# Editing a minibinder against human Cofilin-1

The target is human Cofilin-1: ASGVAVSDGVIKVFNDMKVRKSSTPEEVKKRKKAVLFCLSEDKKNIILEEGKEILVGDVGQTVDDPYATFVKMLPDKDCRYALYDATYETKESKKEDLVFIFWAPESAPLKSKMIYASSKDAIKKKLTGIKHELQANCYEEVKDRCTLAEKLGGSAVISLEGKPL

The starting binder is: QHLSPEERARERQRLLEEMARFLTEEMGIPPSEAERRIRKFREAYSDEQLDRMGREFVREYLQ

Co-folded model of the target and the binder:
């Protein structure tokens, strides 16, 4: 093989999260708020990580703080890619944007860091139109909401997920 | 445990050589593309992070 491929499931989830048209309330509840992608067992594909998601309908029900919940999904000893659908405010408006997150903690195995870092640009090319990217290398960095806010709009961002910065 | 700048450079080089071997031999990536991906890998991390990874690599794989 000539490198790590992106599974069709990852591409489908991205497109579903990006497209907002013609959504019923029931369809909105099932929309992904956050997902993780990981390497397949044979290390040849990036795949959707089963059981690691937050749905829009979960927020305010089983998930009180979606960003904090998302951060807890990140493993301390391995890399992940993620998509997070951030809701944030500026002085002028409330906004919602999809963020590509590369989680690369220092405690991850060297070969995992090599594979994920070297594959990142190829995967981003499959996620056509993604506007925001965050790399985080430790929990202290990613837990700080200002880290994500900087990527979304810098000092113009005044709240993230309904919480003031 | 304090390394000179020259010693740190050697450890990074050993890390990058293993990355090149891994990408070409185990992942089947052509050498010119592997070189481009290694450059992007180096750009994704700070010098301090690369130094720690080089030290970890030497400790784990060359001891």
């Amino acid at each position: 093989a000539s490198g790590v491929a992106v599974s069709d499931g990852v591409i489908k989830v991205f497109n579903d999260m990006k497209v907002r048209k013609s959504s019923t309330p029931e369809e909105v509840k099932k929309r992904k708020k956050a997902v993780l992608f990981c390497l397949s067992e044979d290390k040849k594909n990036i795949i959707l990580e089963e059981g690691k998601e937050i749905l829009v309908g979960d927020v305010g029900q089983t998930v009180d703080d979606p960003y904090a919940t998302f951060v807890k999904m990140l493993p301390d000893k391995d890399c992940r890619y993620a998509l997070y659908d951030a809701t944030y405010e500026t002085k002028e408006s409330k906004k919602e944007d999809l963020v590509f997150i590369f989680w690369a903690p220092e405690s991850a195995p060297l070969k995992s860091k090599m594979i994920y870092a070297s594959s990142k640009d190829a995967i981003k090319k499959k996620l056509t139109g993604i506007k925001h990217e965050l790399q985080a290398n430790c929990y202290e960095e990613v837990k700080d909401r200002c880290t994500l806010a900087e990527k979304l709009g810098g000092s113009a961002v005044i709240s993230l997920e309904g919480k003031p910065l | 445990q304090h390394l000179s700048p020259e010693e740190r450079a050697r450890e990074r080089q050993r890390l990058l050589e293993e990355m090149a071997r891994f990408l070409t031999e185990e992942m089947g990536i052509p050498p010119s593309e592997a070189e481009r991906r290694i450059r992007k890998f180096r750009e994704a991390y700070s010098d301090e992070q690369l130094d720690r990874m080089g030290r970890e690599f030497v400790r784990e794989y060359l001891q």

Every structure and outcome here is a computed prediction, with nothing measured in a lab.

## Round 1: R to Y at position 21

This helix 1 edit gives slightly lower predicted affinity, so the starting design remains the running best. Binder R21 sits near the like charge of target K111. Tyrosine removes that possible repulsion but finds no steady partner, while binder R36 ends up near target K125, so the edit may just trade one unfavorable pairing for another.

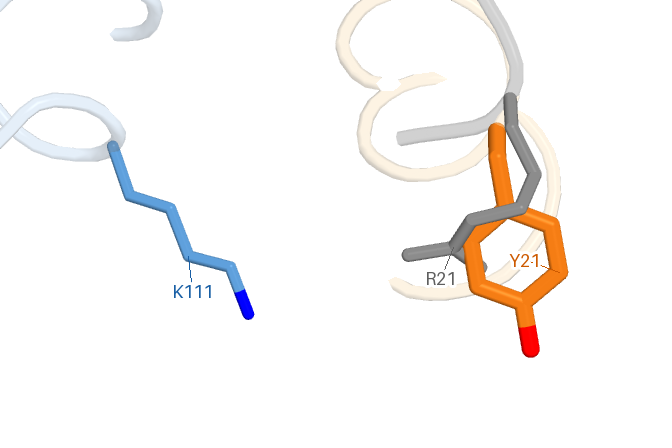
R to Y at position 21, with the old side chain gray, the new one orange and target K111 blue. The close-ups each come from a single predicted structure, whose polar contacts are dashed; some don't hold up in repeat predictions, and the text doesn't count them.

## Round 2: L to F at position 15, F to W at 57, Y to V at 61

Predicted affinity is slightly higher, and all three edits carry forward. Binder F15 in helix 1 and W57 in helix 3 still rest on target L110, and W57 also reaches target K111. V61 gives up a marginal touch on L110, while binder L23 and I38 gain target M114. Larger rings may cover this hydrophobic patch better, though no edit is isolated.

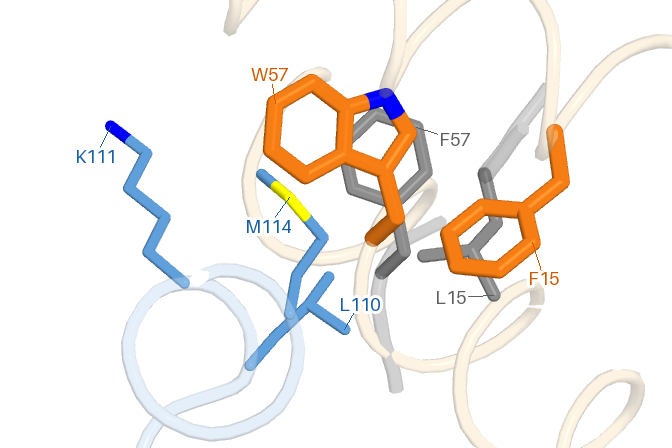
F to W at position 57 and L to F at 15, beside target L110, K111 and M114.

## Round 3: F to Y at position 41, R to N at 52, E to Y at 56

The combination is predicted to be severely damaging and is dropped. In the running best, F41 in helix 2 lies against target M114 and A117, while R52 and E56 in helix 3 form salt bridges with target E106 and K113. The edited binder cannot be placed reliably, so lost charge pairing and a poorly accommodated hydroxyl are only candidate causes.

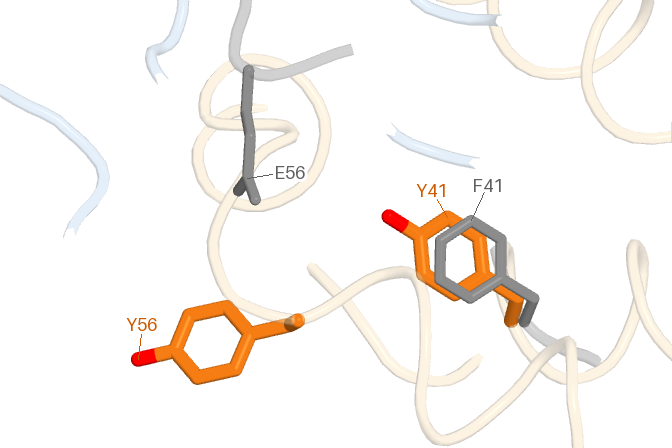
F to Y at position 41 and E to Y at 56, with the earlier binder overlaid on the new pose.

## Round 4: I to V at position 29, F to Y at 41, W to F at 57

Predicted affinity is far lower, and the running best stands. Beforehand, binder loop residue I29 touches target G3, F41 meets target M114 and A117, and W57 covers target L110 and K111. Afterwards there is no trustworthy binding mode. Sharing Y41 with round 3 casts suspicion on that edit without proving it responsible.

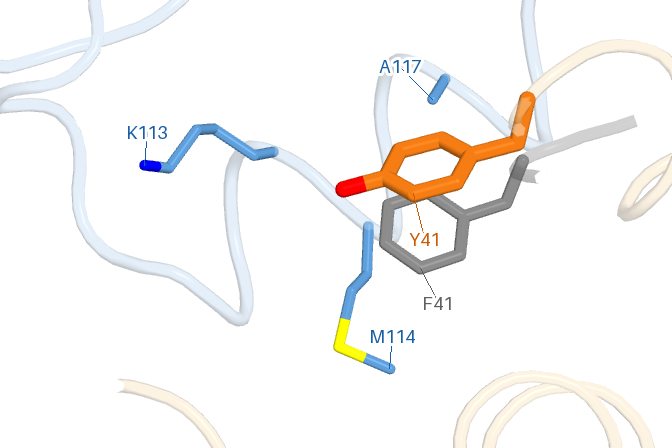
F to Y at position 41, near target K113, M114 and A117.

## Round 5: I to L at position 29, K to Q at 40

This pair is predicted to be highly advantageous and makes the new running best. Binder L29 reaches target S2 as well as G3, perhaps because leucine's branching suits the target's N-terminus. Q40 in helix 2 leans on target D121, as the lysine does just before the edit.

Binder Y45 also gains packing on target A104 and A117 and a hydrogen bond to the backbone of target K113, while binder F41 leaves A117. That rearrangement could matter, but neither edit can take the credit alone.

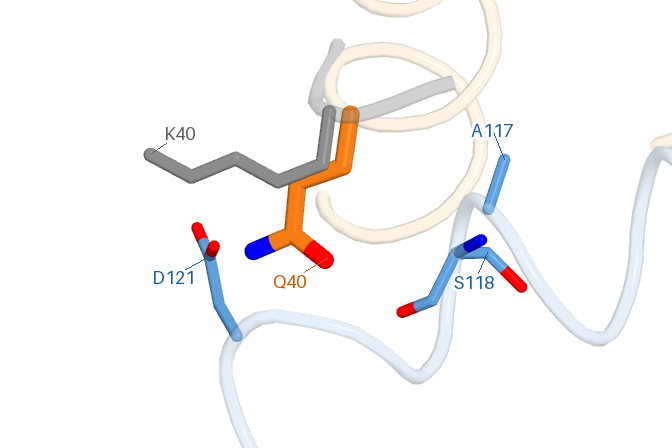
K to Q at position 40, with target A117, S118 and D121.

## Round 6: F to T at position 41, A to W at 44, Y to D at 45

With far lower predicted affinity, these edits are discarded. They replace the binder rings covering target A104, K113, M114 and A117, and add bulk where binder A44 makes a backbone hydrogen bond to target Q135. No dependable pose results. Putting small polar or charged groups on a largely nonpolar patch plausibly contributes.

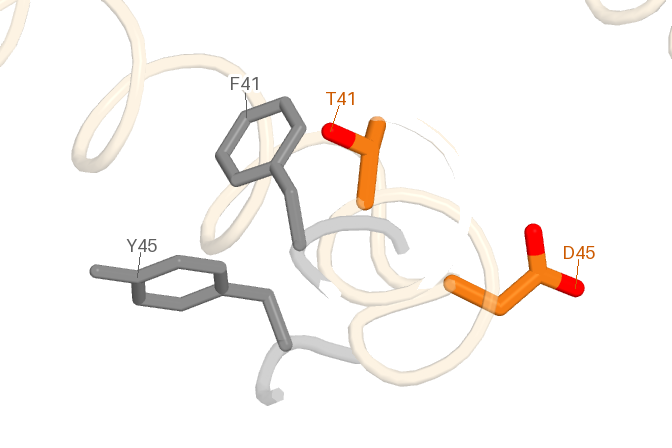
Y to D at position 45 and F to T at 41, with the earlier binder superimposed on the new pose.

## Round 7: F to V at position 41

Predicted affinity is far higher, and V41 joins the running best. The binder's phenylalanine contacts target K113 and M114, whereas valine sits against M114, A117 and S118. Binder F15 gains target M114 as F22 and L23 lose it, L23 moves to target S118, and binder M27 forms a backbone-to-backbone hydrogen bond with target G3.

Here a single edit accounts for the gain. Target A117 and S118 have small side chains, and a compact hydrophobic residue probably lets helix 2 settle against them more snugly than a ring does.

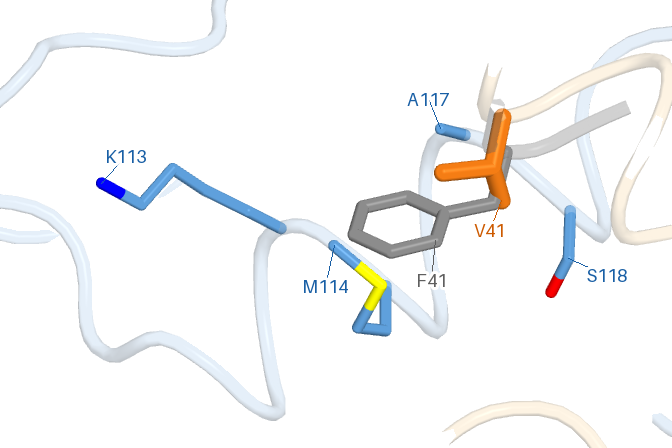
F to V at position 41, facing target K113, M114, A117 and S118.

## Round 8: F to D at position 22, V to Y at 41, W to V at 57

These edits are predicted to be very damaging, and none is kept. In the running best, F22 covers target K111 and I115, V41 fits against target M114, A117 and S118, and W57 covers target L110. The variant has no convincing placement. It likely loses packing at 22 and 57 while crowding 41.

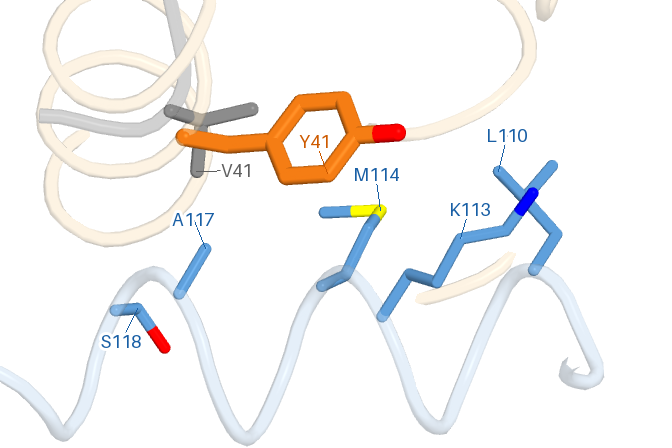
V to Y at position 41, with target L110, K113, M114, A117 and S118.

## Round 9: M to I at position 27, R to Y at 52

Predicted affinity is about the same, so the running best stays. Binder I27 keeps target I115 and touches G3, but lacks methionine's V4 contact and backbone hydrogen bond. Y52 loses the salt bridge to target E106. Binder E26 may compensate through a salt bridge with target K111 and a backbone hydrogen bond to target K44.

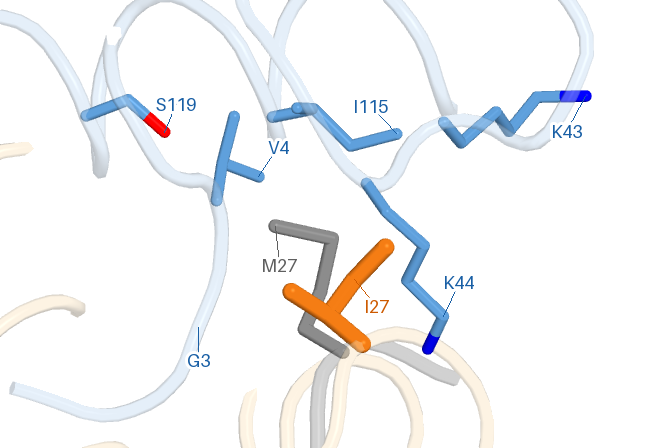
M to I at position 27, near target G3, V4 and I115.

## Round 10: E to I at position 60

This helix 3 edit is predicted to be tolerated, with no real gain, and is not retained. Both side chains only graze target L110, so extra hydrophobicity probably has little to bury. New contacts elsewhere, including a salt bridge from binder E26 to target K43, bring no net benefit.

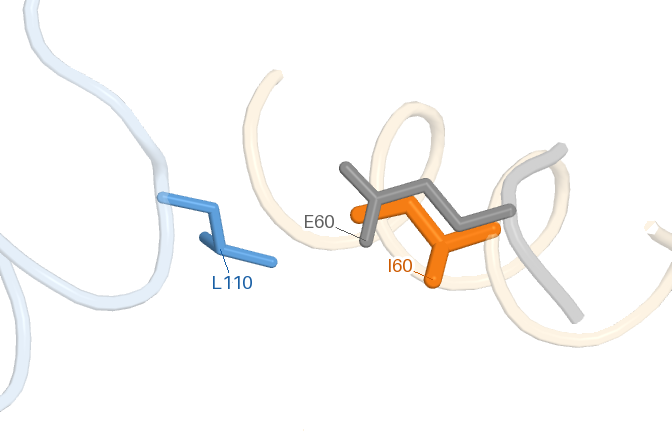
E to I at position 60, beside target L110.

## Round 11: E to K at position 33

Reversing this helix 2 charge leaves predicted affinity essentially unchanged, and the running best keeps E33. Glutamate has no stable target partner and lysine merely brushes target S2, suggesting a peripheral position. Binder M27 loses its hydrogen bond to target G3, while binder E26 pairs with target K111.

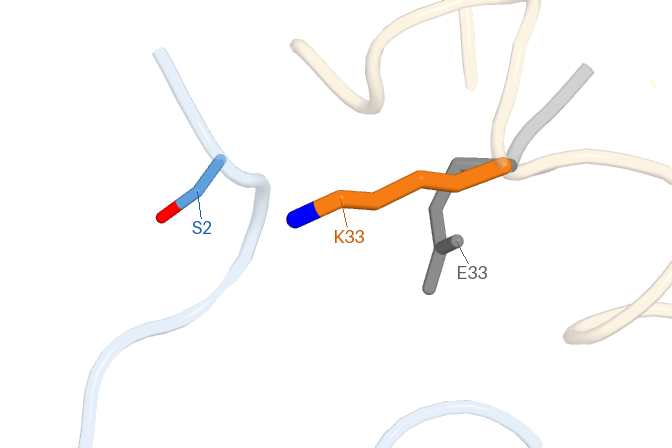
E to K at position 33, next to target S2.

## Round 12: F to S at position 22, Y to V at 45, R to K at 52

Predicted affinity is far lower, and the set is rejected. The edits remove the binder's F22 ring from target K111 and I115, and its Y45 ring and hydroxyl from target A104, K113 and A117. No reliable pose remains. Since round 9 tolerates losing R52's salt bridge to target E106, the aromatic losses are the likelier causes.

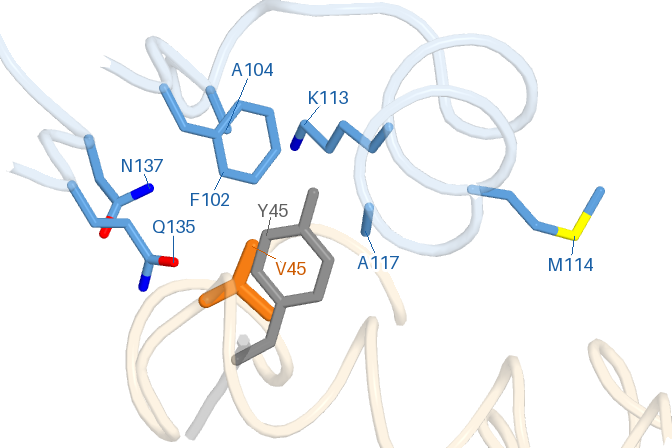
Y to V at position 45, among target residues including A104, K113 and A117.

## Round 13: F to Y at position 22, L to H at 23

This helix 1 pair is predicted to be damaging and is left behind. Binder Y22 still covers target K111 and I115. H23 keeps target S118, adds a hydrogen bond to it and reaches M114. However, binder M27 loses target I115, and binder M53 loses target M114. The new bond may not repay the lost packing and the cost of burying polar groups.

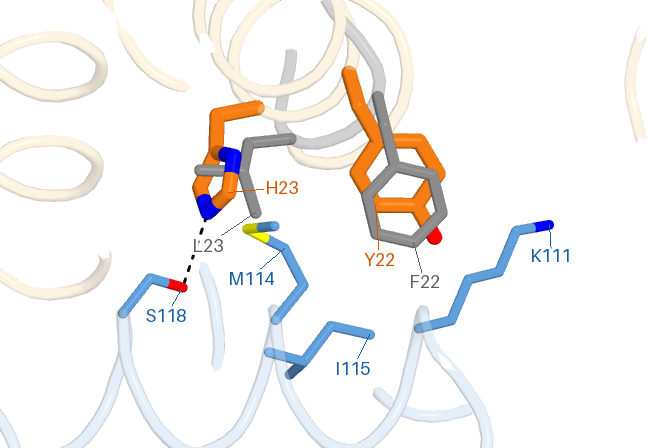
F to Y at position 22 and L to H at 23, with target K111, M114, I115 and S118.

## Round 14: M to Q at position 27, R to H at 37, W to F at 57

Lower predicted affinity leaves the running best in place. Binder Q27 retains target V4 and I115 but hydrogen bonds to the backbone of target K43 instead of G3. H37 in helix 2 touches target S118 without arginine's hydrogen bond, and F57 stays on target L110. Binder F15 and M53 lose target M114, and V41 loses S118, suggesting looser packing that cannot be pinned on one edit.

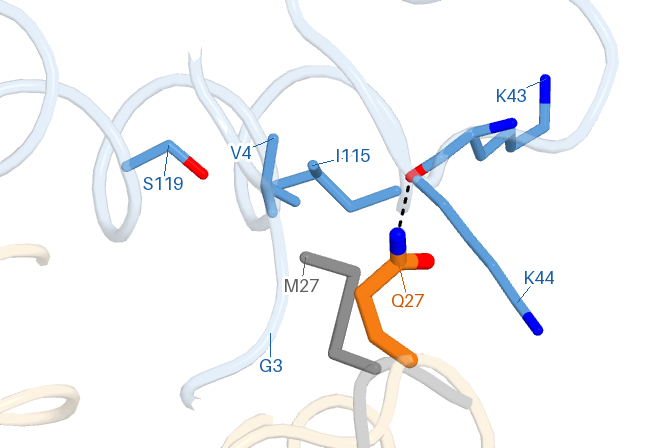
M to Q at position 27, near target G3, V4, K43 and I115.

## The overall best design

The round 7 design finishes on top, with far higher predicted affinity than the start. It carries the edited residues F15, L29, Q40, V41, W57 and V61.

Its sequence is: QHLSPEERARERQRFLEEMARFLTEEMGLPPSEAERRIRQVREAYSDEQLDRMGREWVREVLQ

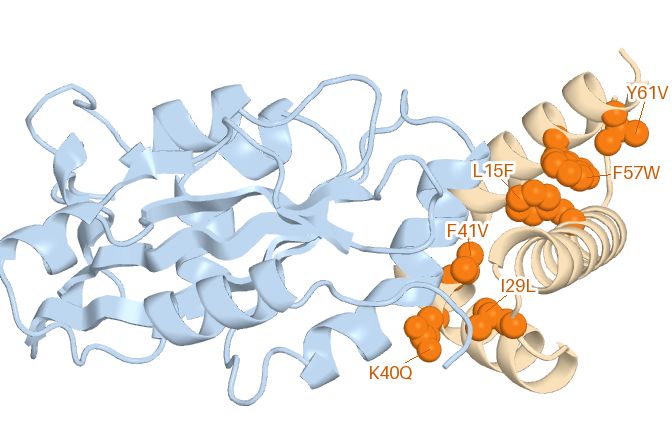
The final complex, with the target pale blue, the binder pale orange and side chains that differ from the start as orange spheres.

## What Cofilin-1 wants from a binder

The predictions favor hydrophobic coverage of the target helix bearing L110, M114 and I115, supplied by binder F15, M19, F22, M27, M53 and W57. The clearest preference is for compact, nonpolar valine at binder position 41, facing target M114, A117 and S118. The favored design also uses Y45 for both ring packing and a hydrogen bond, R37 to bond with the backbone of target S118, and L29 against the target's N-terminus, although evidence for these comes from combined edits.

Binder positions 33 and 60 look permissive, and the salt bridge from 52 appears dispensable in at least one setting. The predictions argue against combinations that put tyrosine at 41, strip the rings from 22 or 45, or make 23 or 27 polar, even when a new hydrogen bond appears.